# Reading a minibinder's interface with a response regulator

Target, a Curvibacter response regulator or one domain of it: MKQRTLLIDDEPNIISALKRVLVPVFSEQVDFYFTSDLAVALTWIREIEFDVVVSDYLMPDMSGLEFIQVARTLQPEVVAMMLSASTEFEVMRTAVNELNVFKYLSKPWIAEELCRDLSAALEKSANERYQRELASIGLMQFRPTSAKPQS

Starting binder, 92 residues: MNELLKYAVYDATIYYQDLSKKIDKLPDDIAKKLRKKLSKIFVKFVKNAVKIVKDNPNLTEEEKEKKRKDLQKAFKKFVANMQEVLKEVEKQ

This is the structural model for those sequences.
Amino acid sequence: MKQRTLLIDDEPNIISALKRVLVPVFSEQVDFYFTSDLAVALTWIREIEFDVVVSDYLMPDMSGLEFIQVARTLQPEVVAMMLSASTEFEVMRTAVNELNVFKYLSKPWIAEELCRDLSAALEKSANERYQRELASIGLMQFRPTSAKPQS
Amino acid sequence: MNELLKYAVYDATIYYQDLSKKIDKLPDDIAKKLRKKLSKIFVKFVKNAVKIVKDNPNLTEEEKEKKRKDLQKAFKKFVANMQEVLKEVEKQ
């Protein structure tokens, strides 16, 4: 079954460019959901379980940080990536440390790097799904865990 | 608080989707204008809900109850704004 990836950026030209880079590479592995409309993205997050979400940072009405917070609240298992023209350290630090964003990527992108990073996000999602499956049958109790809380 | 946020966003999404379906039946120029207004109301509510629920360590029970009431007030305002859009739809 194909993995599902949501990509949101309020600029339709960016969405078109992402399609040109990503669809030829991943069409056999991924069902893509591209939108430039935040309301559509929010309805999709409610209706569709995503493996990966890729969000722009600067969007009118709701920042990518706010969008990722909503997405992870509704789908705690989703792997989030941010794609942004902003290189400010505090934005990057918040995304990684507070929202647990897997990758923070700059615009403009290098196509090979974007594809490599999306592939890594998809692999992370698949590995985490596998680990949850193992945990549901008790096998995770015998492994060292990266989870910090023990109680 | 995350459960309260999740519930509010789910309810708001249902409201948005129901009204969006009604707007879809209108002539294109009217539908475009009303959908833009609808989307803005919905997105702003979700943003406000996240802001209200954002955690602050050391919240008292009184402060938690204030946040719950603020979210309820925001949702009621969201519903009122949606009802205004519905009235515009019904005039068409």

The site is largely helical. It offers nonpolar side chains (target L38, A39, L42, M62, V70, L74) alongside polar T43 and charged R46, E47, D61 and E66. The binder meets it with helix 1, around positions 9–17, and helix 2, around 40–47.

Every structure here, and every gain, loss or tie, is a computed estimate rather than a measurement. Each candidate mutates the reference, the best binder so far, and is compared with it.

## 1. F42Y/V46L

Binder F42 rests on target A39 and L42, and binder V46 on target L42, M62 and V70. What happens when both grow?

Result: The predicted effect is neutral, so the reference stays. Y42 adds target T43, while L46 keeps only target L42. A gain and a loss may cancel.

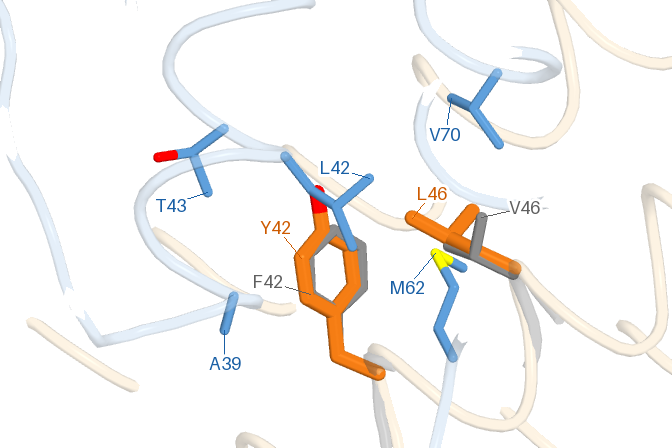
F42Y/V46L by target A39, L42, T43, M62 and V70, with old side chains gray, new ones orange and target residues blue. Each close-up shows one of several predicted models, with close polar atoms joined by dashes; the text counts only contacts that most of the models share.

## 2. L5F

Binder L5, in helix 1, only grazes target T73. What does an aromatic ring do here?

Result: A large positive effect is predicted, and L5F enters the reference. F5 lies against target V70, T73 and L74, and binder N2 now meets T73. The ring probably covers nonpolar surface that leucine cannot reach.

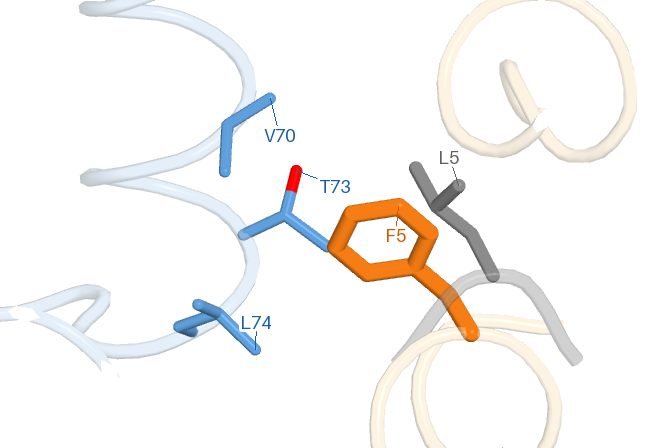
L5F with target V70, T73 and L74.

## 3. S39I/V46N

Binder S39 brushes target A39, while binder V46 sits among target L42, M62 and V70. Can they trade polar and nonpolar character?

Result: The predicted effect is strongly negative, and no reliable pose emerges. Burying an amide among nonpolar groups is a plausible cost, though I39 may contribute.

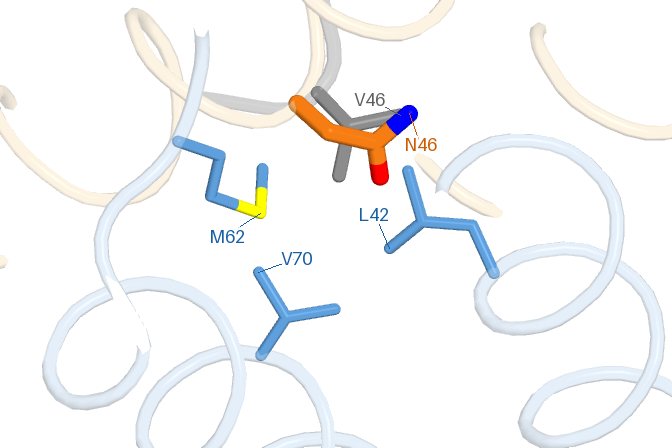
V46N with target L42, M62 and V70.

## 4. S39N/K54A

Binder S39 hardly reaches target A39, and binder loop residue K54 hardly reaches target Q69. Do these marginal positions matter?

Result: The prediction is neutral, and neither mutation is kept. N39 hydrogen-bonds to target D37 and rests on A39, while A54 stays marginal. An exposed hydrogen bond may gain little over bonding to water.

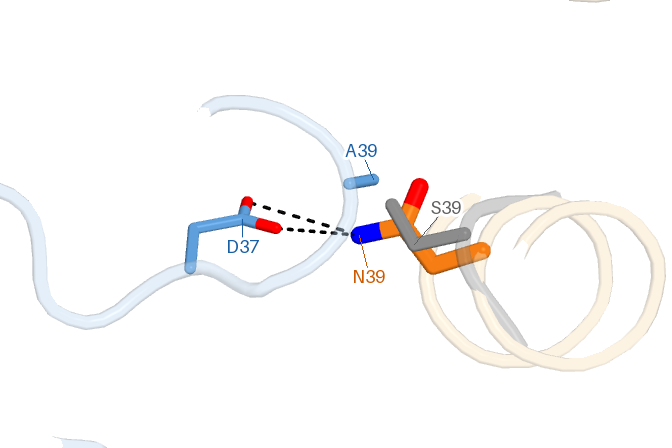
S39N with target D37 and A39.

## 5. Y16F/F42L

Binder Y16 and F42 both contact target A39 and T43, and F42 also meets target L42. What follows from trimming both?

Result: Here the predicted effect is negative. Each new side chain keeps only A39, and binder V43 loses target L42. Thinner packing is the likely cause, but neither mutation is isolated.

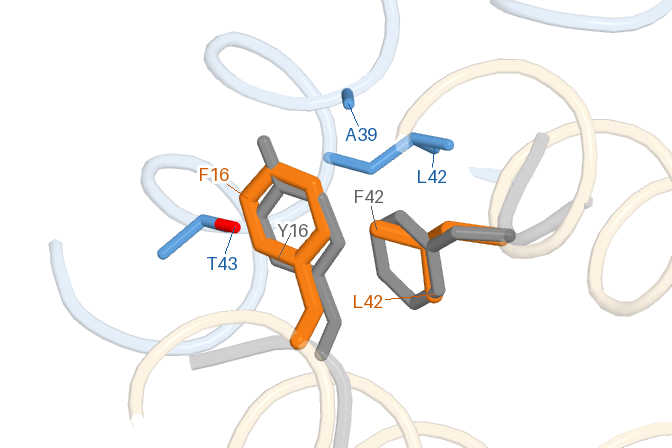
Y16F/F42L with target A39, L42 and T43.

## 6. K6R/Y10K

In helix 1, binder K6 leans on target L74 and binder Y10 on target R46. How do arginine and lysine fare in their places?

Result: The pair has a positive predicted effect, and both join the reference. R6 hydrogen-bonds to the backbone of target T73, and K10 still lies against R46 despite their like charges. The new bond may help, but this pair cannot show which mutation is responsible.

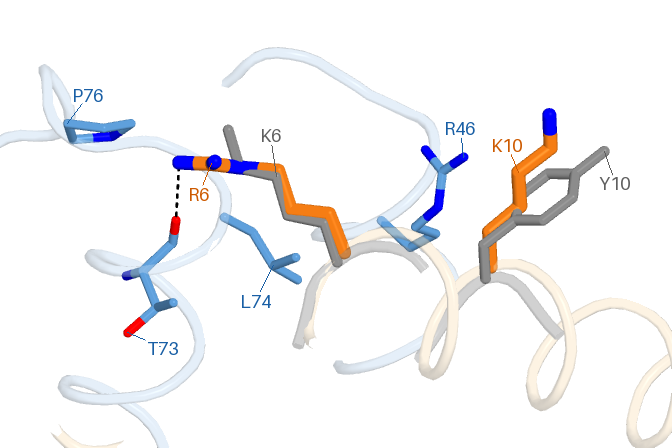
K6R/Y10K with target R46, T73, L74 and P76.

## 7. Q17E/K47Q

Binder Q17 hydrogen-bonds to target E47. Binder K47 forms a salt bridge with target E66 and bonds to the D61 backbone. What if the binder becomes more acidic?

Result: The predicted effect is negative. E17 puts like charge beside target E47, and Q47 keeps the backbone bond but has only a hydrogen bond in place of the salt bridge. Both plausibly suit these acidic residues less well.

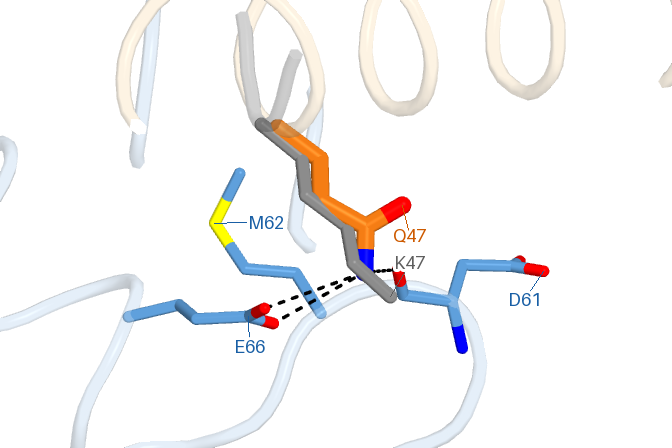
K47Q with target D61, M62 and E66.

## 8. T13V/V43L

Binder T13 touches target T43 and R46. Binder V43 nestles among target L38, A39, L42, D61 and M62. Are these conservative mutations interchangeable with the originals?

Result: A strongly negative effect is predicted, with no dependable pose. Leucine may overfill valine's niche, or the lost hydroxyl at 13 may matter.

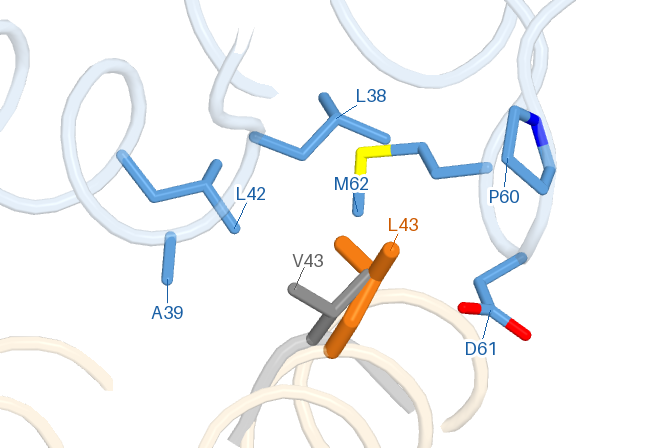
V43L, laid onto the reference pose, with target L38, A39, L42, P60, D61 and M62.

## 9. K40R

Binder K40 lies against target D61. Does the kind of positive group matter?

Result: The predicted effect is neutral, and K40 stays. R40 forms a salt bridge with D61, but lysine probably complements that charge already.

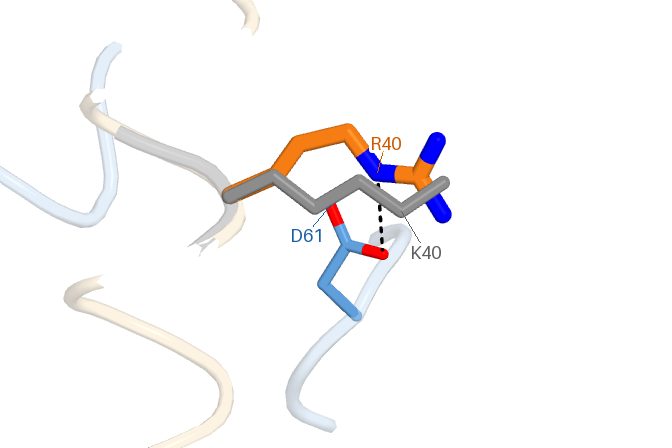
K40R with target D61.

## 10. R6S

Binder R6 bonds to the backbone of target T73. What does a much shorter side chain do?

Result: Prediction gives a neutral effect, leaving R6 in place. S6 makes a backbone hydrogen bond to target R46, while binder T13 loses touch with R46. The T73 bond appears replaceable.

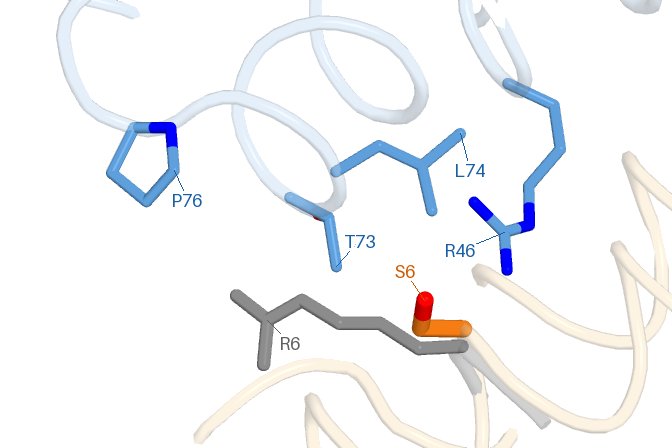
R6S with target R46, T73, L74 and P76.

## 11. R6K/K44R

Binder R6 bonds to target T73, and binder K44 skims target D61. What comes of swapping their residue types?

Result: Again the predicted effect is neutral, and the reference stands. K6 returns to target L74, R44 forms a salt bridge with D61, and binder K47 gains target M62. This hints that Y10K matters in candidate 6, although R44 could mask a loss.

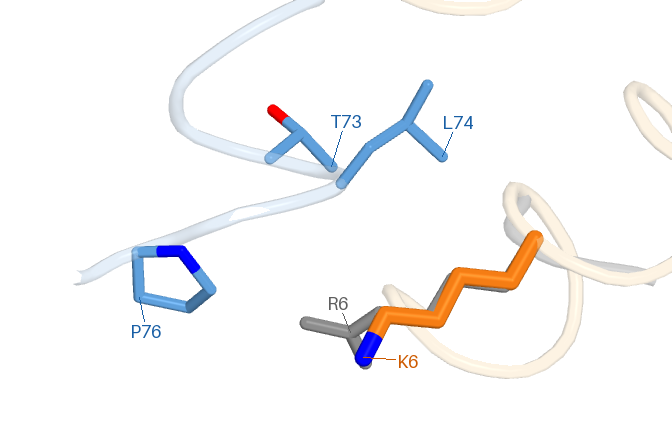
R6K with target T73, L74 and P76.

## 12. S39D/K40E

Binder S39 is just within reach of target A39, and binder K40 touches target D61. How does helix 2 take two acids?

Result: The predicted effect is sharply negative, and the pose is unresolved. Repulsion from target D37 and D61 is a likely explanation, with each mutation's share unknown.

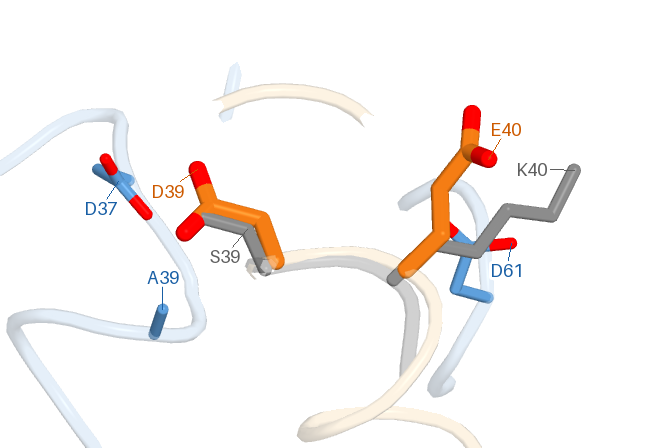
S39D/K40E, laid onto the reference pose, with target D37, A39 and D61.

## 13. K47M

Binder K47 engages target E66 and the D61 backbone. Can an uncharged chain of similar length stand in?

Result: This mutation's predicted effect is negative. The binder adopts a different pose, with M47 on target A39 and L42. Lysine's polar contacts probably help fix the original orientation.

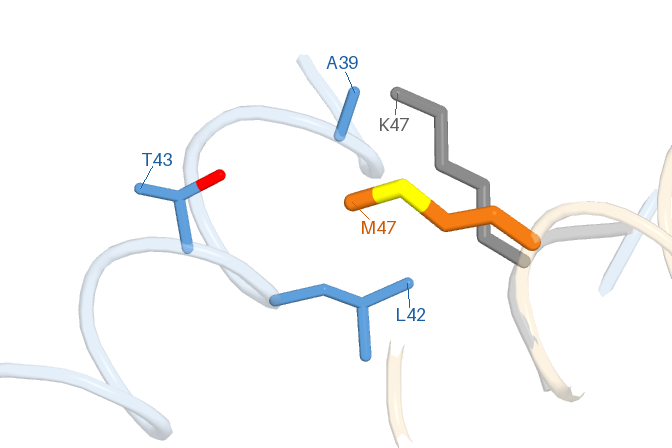
K47M with target A39, L42 and T43, the old binder laid onto the new pose.

## 14. V43T

Binder V43 contacts target L38, A39, L42, D61 and M62. What if a hydroxyl replaces one methyl?

Result: A large negative effect is predicted. The threonine keeps all those neighbors except A39. With shape so similar, the cost probably comes from burying a polar group.

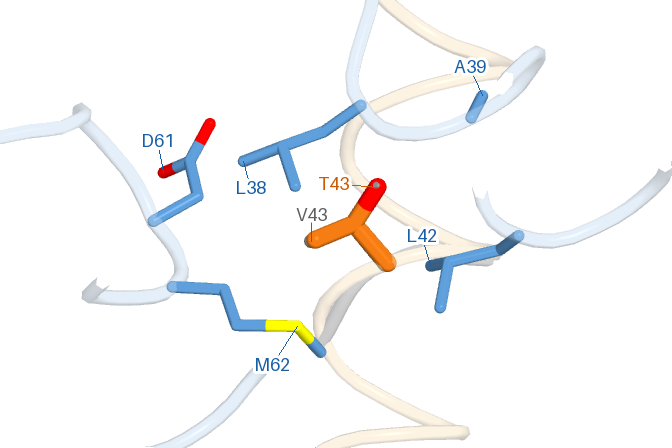
V43T with target L38, A39, L42, D61 and M62.

## 15. N2D

Binder N2, at the start of helix 1, touches target T73. Does charge matter here?

Result: The effect is predicted to be neutral, so N2 remains. D2 keeps the contact, and its charge presumably stays exposed to water.

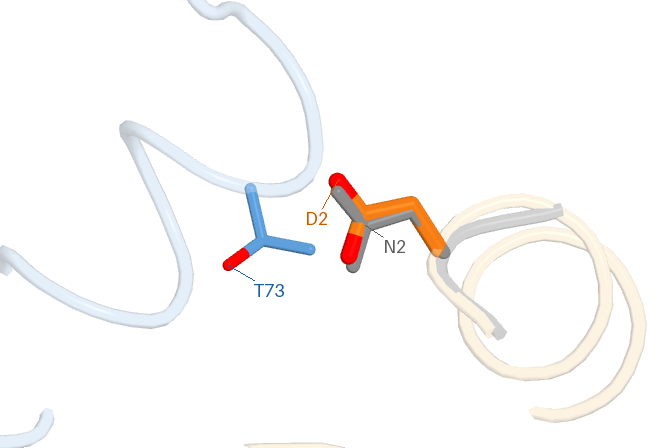
N2D with target T73.

## 16. Q17I

Binder Q17 hydrogen-bonds to target E47. What does a nonpolar replacement bring?

Result: The predicted effect is strongly negative. The pose shifts, placing I17 on target L42 and T43. Despite new contacts elsewhere, binder F5 leaves target V70 and L74, and binder R6 loses its T73 bond. Glutamine likely keeps helix 1 in register.

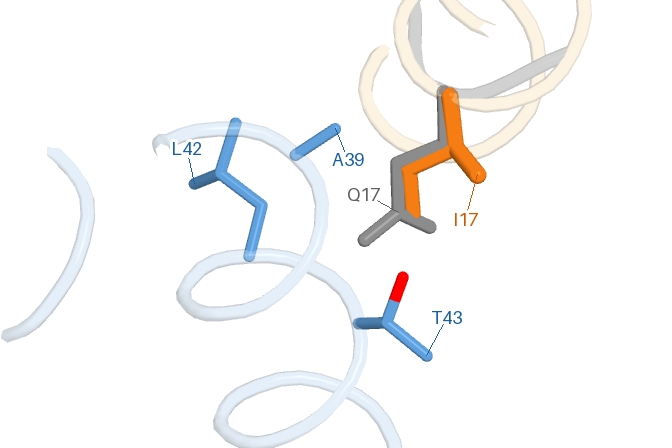
Q17I with target A39, L42 and T43, the old binder laid onto the new pose.

## 17. R6Q/Q17I

Binder R6 bonds to the target's T73 backbone, and binder Q17 to target E47. What happens when both change?

Result: No trustworthy pose appears, and the predicted effect is heavily negative. Q17I alone is similarly costly and position 6 accepts serine, so Q17I is the likelier cause.

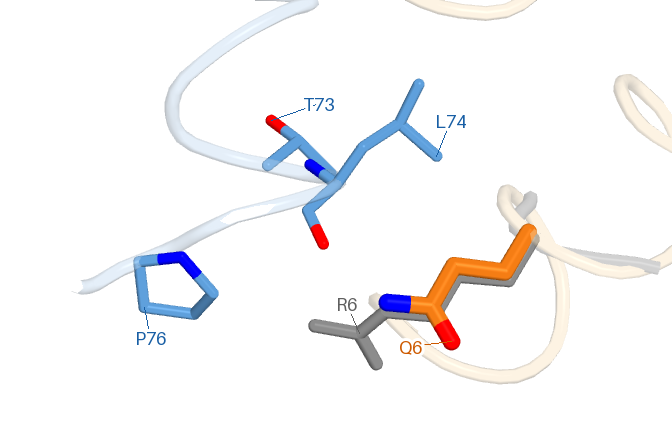
R6Q, laid onto the reference pose, with target T73, L74 and P76.

## What this target wants

The best design is candidate 6, carrying L5F/K6R/Y10K: MNELFRYAVKDATIYYQDLSKKIDKLPDDIAKKLRKKLSKIFVKFVKNAVKIVKDNPNLTEEEKEKKRKDLQKAFKKFVANMQEVLKEVEKQ

It is predicted to be far better than the start, with a confidently modelled interface.

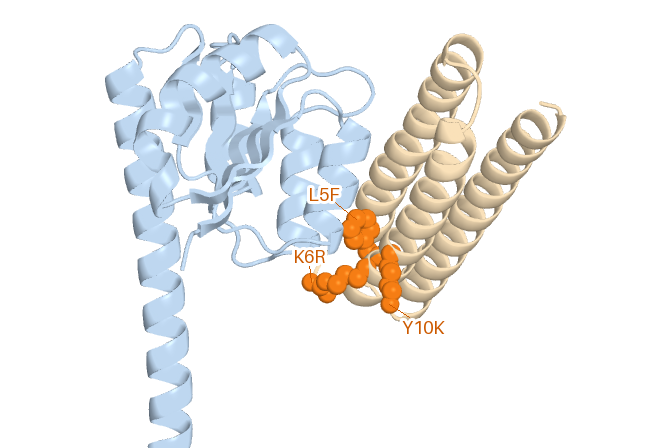
The final complex, target pale blue and binder pale orange, with side chains that differ from the start as orange spheres.

The predictions favor a close-fitting nonpolar center: phenylalanine at binder 5 over target V70, T73 and L74, valine at binder 43 against target L38, L42 and M62, and a nonpolar residue at binder 46. Aromatics at binder 16 and 42 appear to suit the surface around target A39 and T43.

Around this center, they favor binder Q17 facing target E47, binder K47 facing target E66, and lysine or arginine at binder 40 near target D61. R6/K10 is favored as a pair, though position 6 is flexible and extra peripheral salt bridges bring no clear gain.

They disfavor a polar group at binder 43 and nonpolar replacements at 17 or 47. Paired mutations also caution against enlarging 43, making 46 polar, or placing acids opposite target D37, E47 and D61.